Our target is the regulatory protein RecX from Bacteroidales.

Target sequence: MKRRNSPKQLTYDEALNKAASYCSLAEKCVADVTAKMEVWGVEKSFIEKIINQLKADKFIDEQRFAEYYARDKFHFNKWGKVKIAIMLRSKNIDAEKIKNALDSINEHEYEQTVCELLREKTKNLNYKSDYEKQGKLFQFALNRGFEKKTIEAALKTLRYSR

Starting binder: SVEELIRKAKRLLKYLKFLVVQKRRSGGKDPEIDEQIKEVIEKIREVLKKLKKESGGKAKDAIKEIEEALNMLEKMAQ

The structures and binding effects we will see are all computed rather than measured, and they may be mistaken.

## Variant 1

We begin in the binder's first helix with Arg11Ser + Lys14Asn + Phe18Tyr + Leu19Asn. Arg11 hydrogen-bonds to the backbone of target Ser24 and Leu25, and Lys14 lies against target Lys58 and Phe59. Phe18 covers the target's Leu16, Asn17, Ala20 and Phe59, while Leu19 grazes Asn17.

Against the starting binder, our first working design, predicted affinity drops sharply. No reliable complex emerges, perhaps because shorter or more polar side chains cannot sustain those contacts.

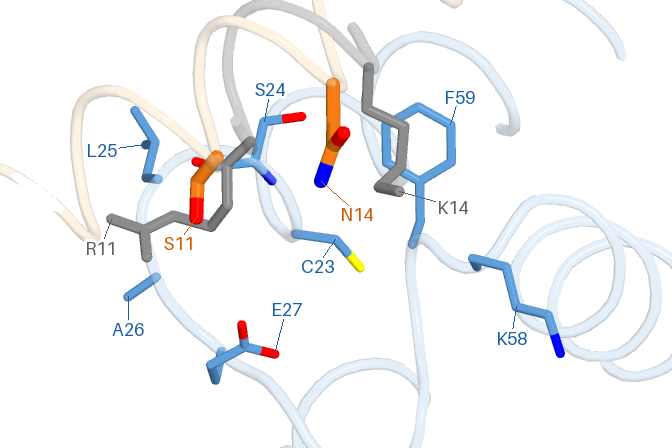
Arg11Ser and Lys14Asn near target Ser24, Leu25, Lys58 and Phe59, with old side chains gray, new ones orange and target residues blue. Throughout, dashed lines are the polar contacts of just the one model drawn; the text counts only contacts that most of the models share.

## Variant 2

Now take Lys14Arg alone, where the lysine meets target Lys58 and Phe59, close to the like charge of Arg64.

With it in place, the binder is predicted to outbind the working design. Arginine keeps those neighbors and adds a hydrogen bond to the backbone of target Lys58, probably thanks to its longer reach and broad guanidinium group. We carry it forward.

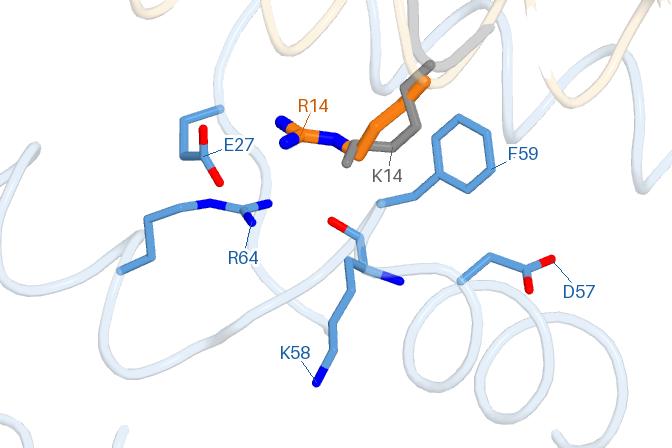
Lys14Arg beside target Lys58, Phe59 and Arg64.

## Variant 3

Next is Arg11Asp + Tyr15His. Arg11 holds the target backbone at Ser24 and Leu25. Tyr15 hydrogen-bonds to target Asn17 and lies across Ala20, Ser21, Ser24 and Phe59.

The pair renders the binder far less potent in the prediction, with no dependable placement. Aspartate cannot donate arginine's hydrogen bonds, and histidine is shorter than tyrosine; either could matter.

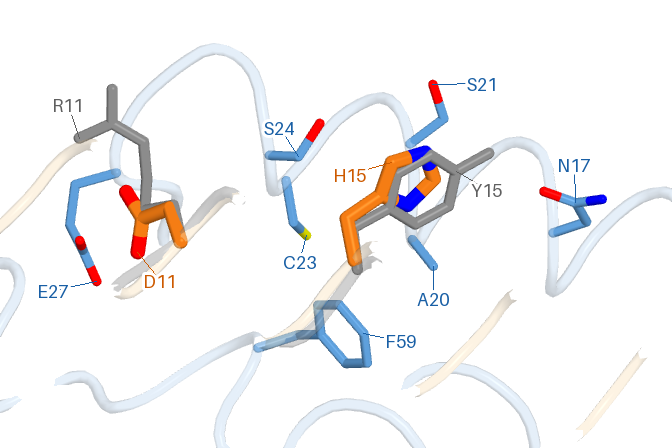
Tyr15His and Arg11Asp, overlaid on the earlier pose, near target Asn17, Ala20 and Ser24.

## Variant 4

Consider Glu3Lys + Arg11Leu + Leu12Gln + Phe18Trp. Glu3 forms a salt bridge with target Arg71, Arg11 bonds to the target backbone, Leu12 brushes target Ser24, and Phe18 sits on the patch around target Leu16.

This variant is a much weaker predicted binder than the working design. Gln12 gains a bond to the backbone of target Ser24, but Lys3 loses the salt bridge, Leu11 retains only target Ala26, and Trp18 leaves target Ala20. Losing arginine's hydrogen bonds is one plausible cause.

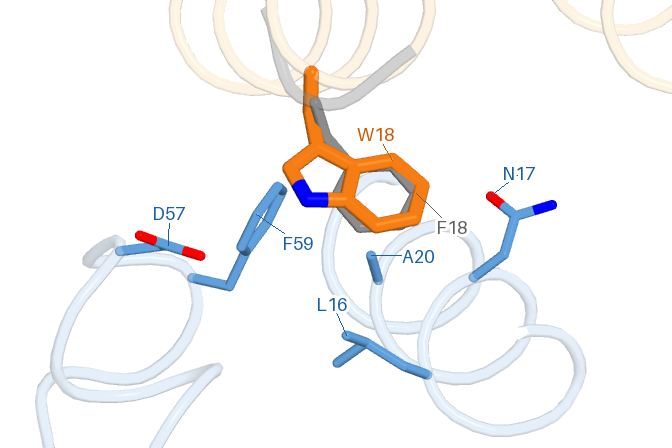
Phe18Trp among target Leu16, Asn17, Ala20 and Phe59.

## Variant 5

Glu3Asp + Tyr15Gln alters the binder's partners for target Arg71 and Asn17, respectively.

Following these substitutions, the modelled complex shows severely impaired binding, and its arrangement is uncertain. Glutamine can hydrogen-bond, but may be a poor replacement for a ring lying along the target helix.

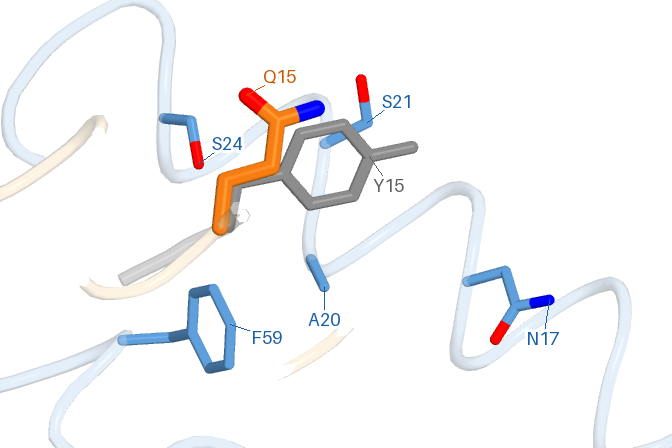
Tyr15Gln near target Asn17, Ala20, Ser21 and Ser24.

## Variant 6

Here we have Glu4Lys + Arg11Glu + Arg14Leu + Tyr15Trp. Glu4 sits near the like-charged target Asp72, and the other three hydrogen-bond to the target at Ser24 and Leu25, Lys58, and Asn17.

Relative to the working design, the set greatly lowers predicted affinity. No trustworthy complex forms, so any relief of repulsion at position 4 seems outweighed by the other changes.

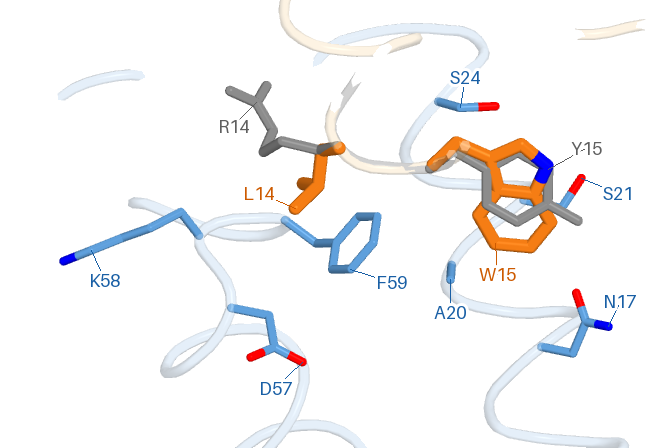
Arg14Leu and Tyr15Trp, overlaid on the earlier pose, near target Asn17, Ser24, Lys58 and Phe59.

## Variant 7

Tyr15Asn changes only the tyrosine that spans the target helix from Asn17 to Ser24.

With asparagine there, the binder is expected to fall far short of the working design, and it finds no clear position on the target. This isolates Tyr15: a small amide apparently cannot supply the ring's surface and the hydroxyl's reach.

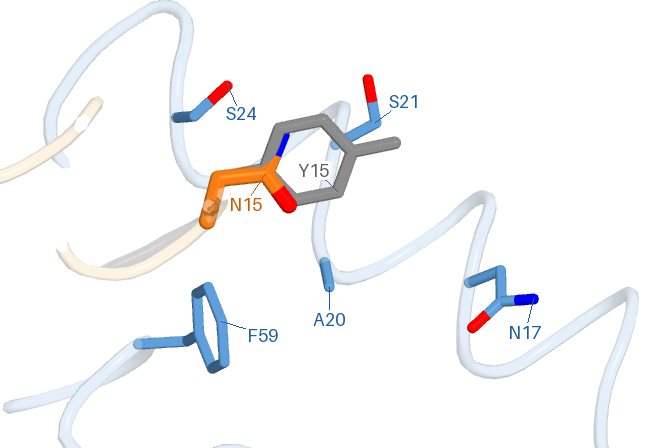
Tyr15Asn facing target Asn17, Ala20, Ser21 and Ser24.

## Variant 8

We move along the helix to Phe18Leu + Gln22Met. Phe18 contacts target Leu16, Asn17, Ala20 and Phe59, whereas Gln22 only skims target Asp13.

Together they render the binder more potent in the prediction. Leu18 keeps target Leu16 and Phe59, and Met22 settles against Asp13, Leu16 and Asn17. The two flexible, nonpolar side chains may share this surface better, though we cannot divide the credit. Both join the working design.

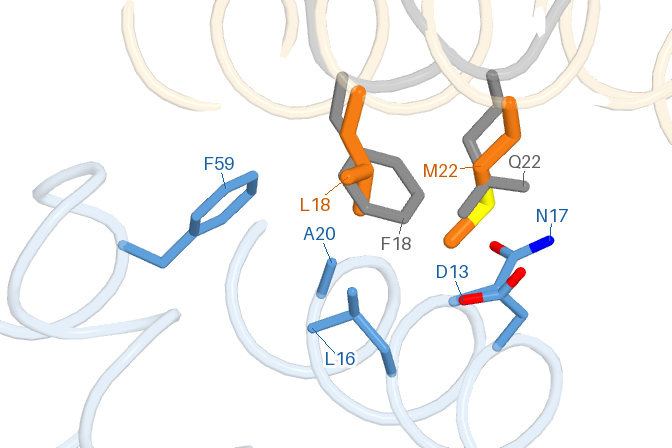
Phe18Leu and Gln22Met against target Asp13, Leu16, Asn17 and Phe59.

## Variant 9

Arg14Glu + Tyr15Phe replaces the residues bonded to the target's Lys58 backbone and Asn17.

This variant is computed to be a far weaker binder than the working design, with no settled pose. Glutamate might seem suited to the target's Lys58 and Arg64, but it cannot donate a bond to the backbone, and phenylalanine lacks tyrosine's hydroxyl. Either loss could be responsible.

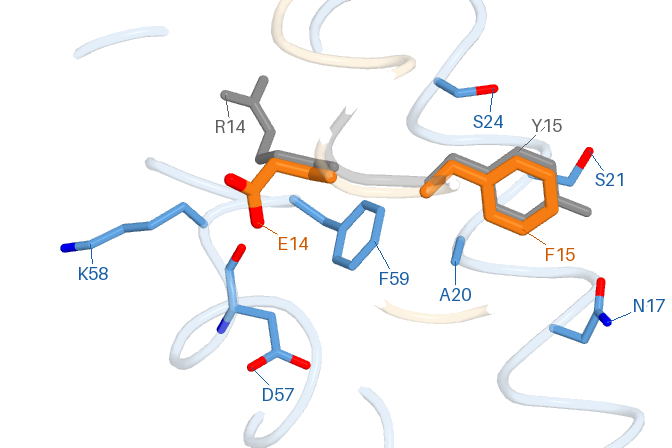
Tyr15Phe and Arg14Glu near target Asn17, Ser24, Lys58 and Phe59.

## Variant 10

Met22Lys puts a charge where methionine rests against target Asp13, Leu16 and Asn17.

Following it, the complex shows greatly impaired binding in the prediction. Lysine makes only glancing contact with target Asp13 and Asn17. Binder Leu18 also loses target Leu16, and binder Gln36 its hydrogen bond to Asn17. Despite the nearby acid, this site seems to need nonpolar packing, which may steady its neighbors too.

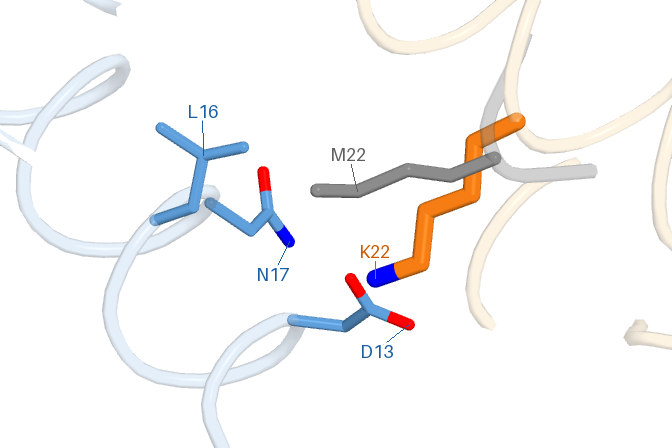
Met22Lys beside target Asp13, Leu16 and Asn17.

## Variant 11

Now try Glu4Met + Lys8Ala + Leu12His + Arg25Lys. Glu4, Leu12 and Arg25 lightly touch target Phe76, Ser24 and Asp13, respectively, and Lys8 has no lasting partner.

With the working design as the baseline, these raise predicted affinity. Met4 lies against target Phe76 and Lys25 forms a salt bridge with Asp13, while Ala8 and His12 add no evident contact. Binder Arg7 also gains a salt bridge to target Asp72, and Tyr15 closes against Asn17. The benefit may come from securing both ends of the helix. We keep all four.

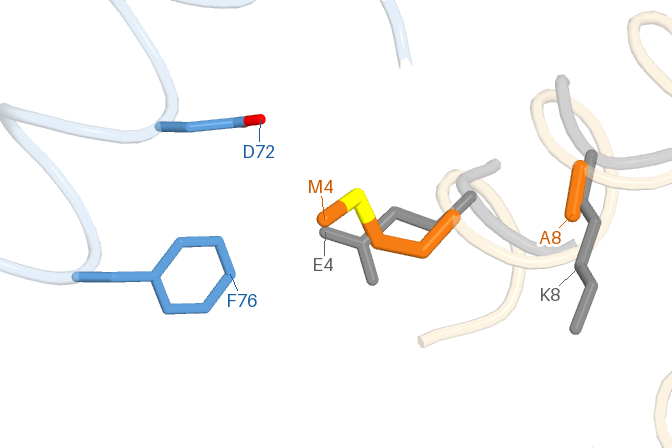
Glu4Met and Lys8Ala, with target Asp72 and Phe76.

## Variant 12

In Glu3Asp + Arg7Tyr, the original Glu3 just grazes target Tyr68 and Arg71, while Arg7 leans on Tyr68 and pairs with Asp72.

With both in place, the binder is predicted to underperform the working design. Asp3 loses touch, and Tyr7 meets target Arg64 and Tyr68 without the salt bridge. Binder Met4 reaches Tyr68, and Arg11 trades its bond to target Leu25 for a salt bridge with Glu27. The new contacts apparently fail to repay the losses.

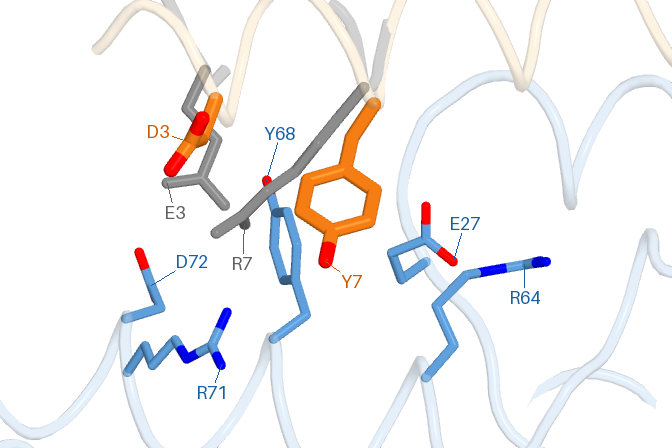
Arg7Tyr and Glu3Asp near target Arg64, Tyr68, Arg71 and Asp72.

## Variant 13

Glu35Arg reverses a charge on the binder's second helix, at a residue with no persistent target contact.

It leaves the binder about equally potent in the prediction. Arginine finds no partner either, which likely explains the indifference. We retain Glu35.

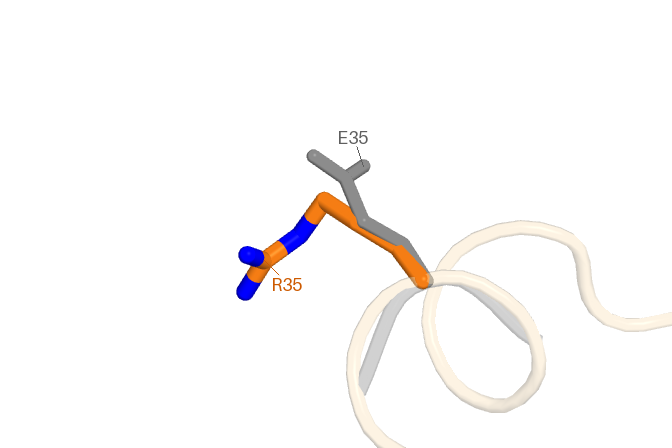
Glu35Arg, with no target residue close enough to draw.

## Variant 14

Next comes Glu3Asp alone, shortening the acid that brushes target Tyr68 and Arg71.

This variant is essentially no different from the working design in predicted binding, and is not adopted. Those faint contacts vanish at little apparent cost, which points to Arg7Tyr as the problem in variant 12, and Tyr15Gln in variant 5.

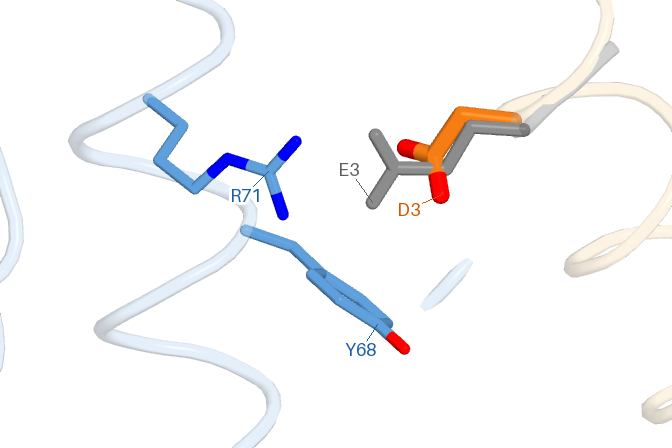
Glu3Asp near target Tyr68 and Arg71.

## Variant 15

Take Arg11Glu + Tyr15Ile + Leu19Glu + Lys25Ile. Arg11 and Tyr15 grip the target around Ser24 and Asn17, Leu19 skims Asn17, and Lys25 pairs with target Asp13.

Following these changes, modelled binding is badly impaired, and no convincing complex remains. Removing hydrogen bonds and a salt bridge together probably leaves too little to orient the helix.

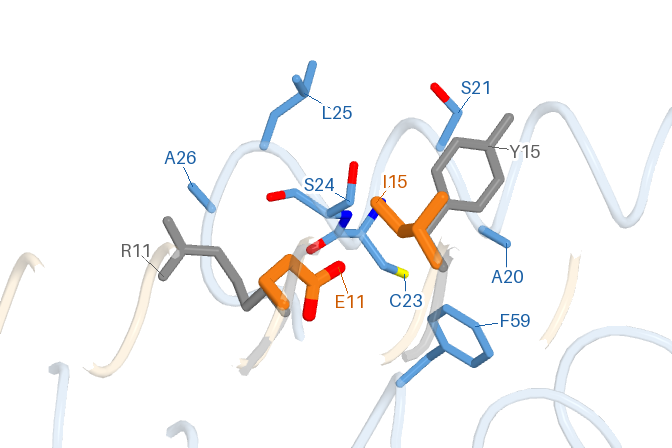
Tyr15Ile and Arg11Glu, overlaid on the earlier pose, near target Ala20, Ser24 and Leu25.

## Variant 16

His12Asp + Gln36Ile changes a histidine at the edge of target Ser24 and a second-helix glutamine hydrogen-bonded to target Asn17.

Compared with the working design, predicted affinity falls steeply, and the placement becomes unreliable. Isoleucine cannot make glutamine's bond, but aspartate could also destabilize the binder's helix.

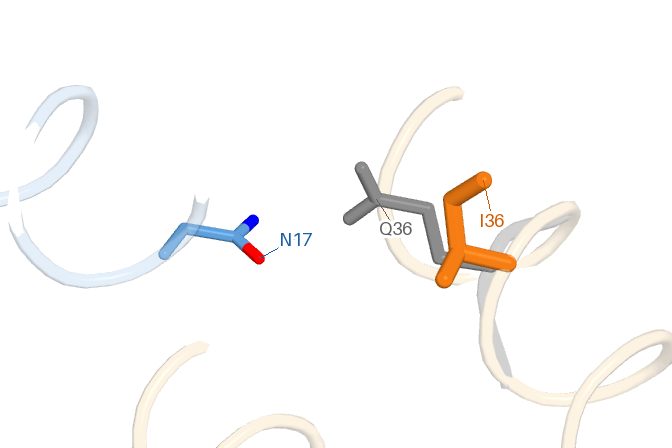
Gln36Ile, overlaid on the earlier pose, beside target Asn17.

## Variant 17

Arg11His + Tyr15Asp + Met22Val + Lys25Asn replaces residues that line the target from Asp13 to Ala26.

With these in place, the binder is expected to trail the working design by a wide margin, and its pose is unresolved. Each replacement is shorter and may not reach its partners; losing Tyr15 alone could suffice.

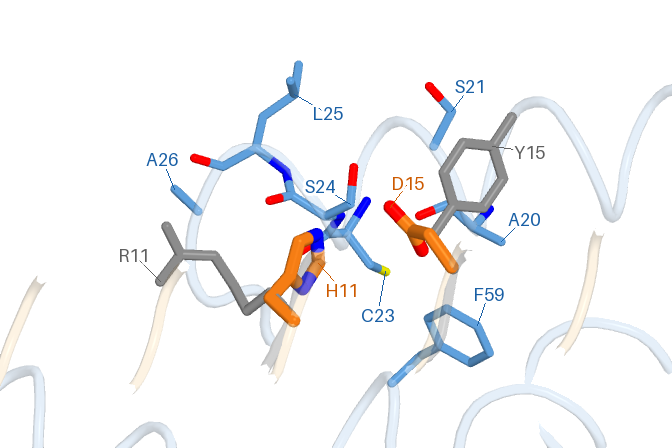
Tyr15Asp and Arg11His, overlaid on the earlier pose, near target Ala20, Ser24 and Leu25.

## Variant 18

Now consider Arg14Leu + Leu18Ile + Met22Ile + Lys25Val. Arg14 bonds to target Lys58, Leu18 and Met22 share target Leu16, and Lys25 pairs with target Asp13.

The set renders the binder much less potent in the prediction, with no credible docking. Both polar links are removed, and beta-branched isoleucine and valine may suit this helix poorly, so nonpolar character alone seems insufficient.

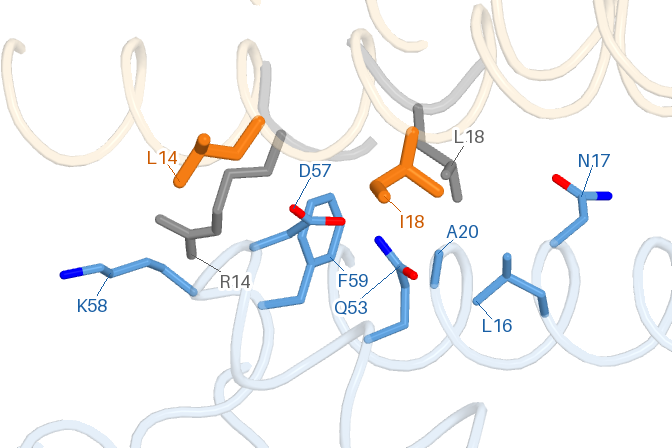
Arg14Leu and Leu18Ile near target Leu16, Lys58 and Phe59.

## Variant 19

Met4Val + Arg7Pro + Arg11Asn + Leu18Met alters the residues touching target Phe76, Tyr68 and Asp72, Ser24 through Ala26, and Leu16 and Phe59, respectively.

This variant is a far weaker predicted binder than the working design. Val4 and Pro7 disengage, and Asn11 touches target Ser24 without the backbone bonds. Met18 adds target Asn17 and Ala20 and binder Tyr15 gains Phe59, but Met22 loses Leu16. The helix's first turns have probably lost their hold, and proline may distort them.

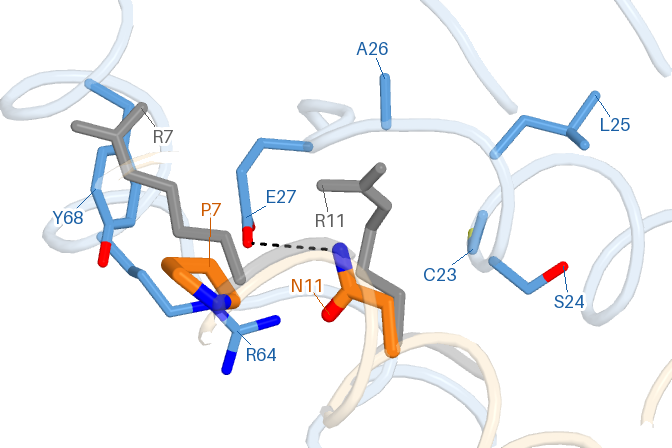
Arg11Asn and Arg7Pro near target Ser24, Leu25, Arg64 and Tyr68.

## What RecX asks of a binder

The best design is variant 11, carrying Glu4Met + Lys8Ala + Leu12His + Lys14Arg + Phe18Leu + Gln22Met + Arg25Lys. It is predicted to bind far better than the start, with a confidently modelled interface.

Final binder: SVEMLIRAAKRHLRYLKLLVVMKRKSGGKDPEIDEQIKEVIEKIREVLKKLKKESGGKAKDAIKEIEEALNMLEKMAQ

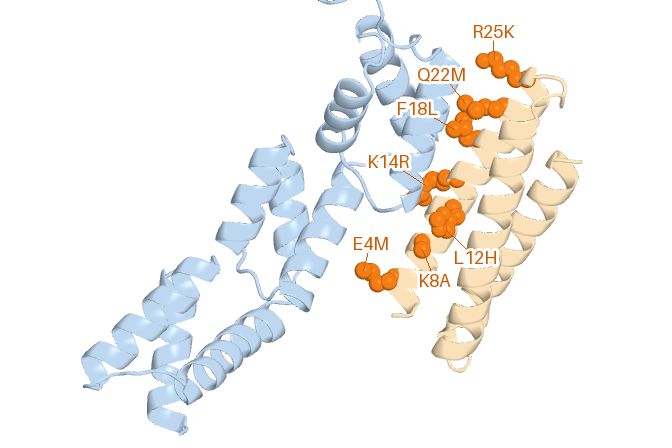
The final complex, with the target pale blue, the binder pale orange and side chains that differ from the start as orange spheres.

The predictions favor an interface carried by the binder's first helix. At its center, Tyr15 lays a ring along the target helix and hydrogen-bonds to target Asn17, as does Gln36 from the second helix. Long hydrogen-bond donors, Arg11 and Arg14, reach the target backbone at Ser24 and Leu25 and at Lys58. Nonpolar Leu18 and Met22 cover the patch around target Leu16. Toward the ends, Met4 meets target Phe76, while positive Arg7 and Lys25 pair with target Asp72 and Asp13.

The predictions argue against shrinking Tyr15, putting lysine at position 22 or trading Arg7 for tyrosine. Every variant replacing Arg11 also fares badly, though it is never changed alone. Positions 3 and 35 tolerate the single changes tried. Above all, a nearby target charge is a poor guide by itself: the models favor side chains that preserve the packing and backbone hydrogen bonds.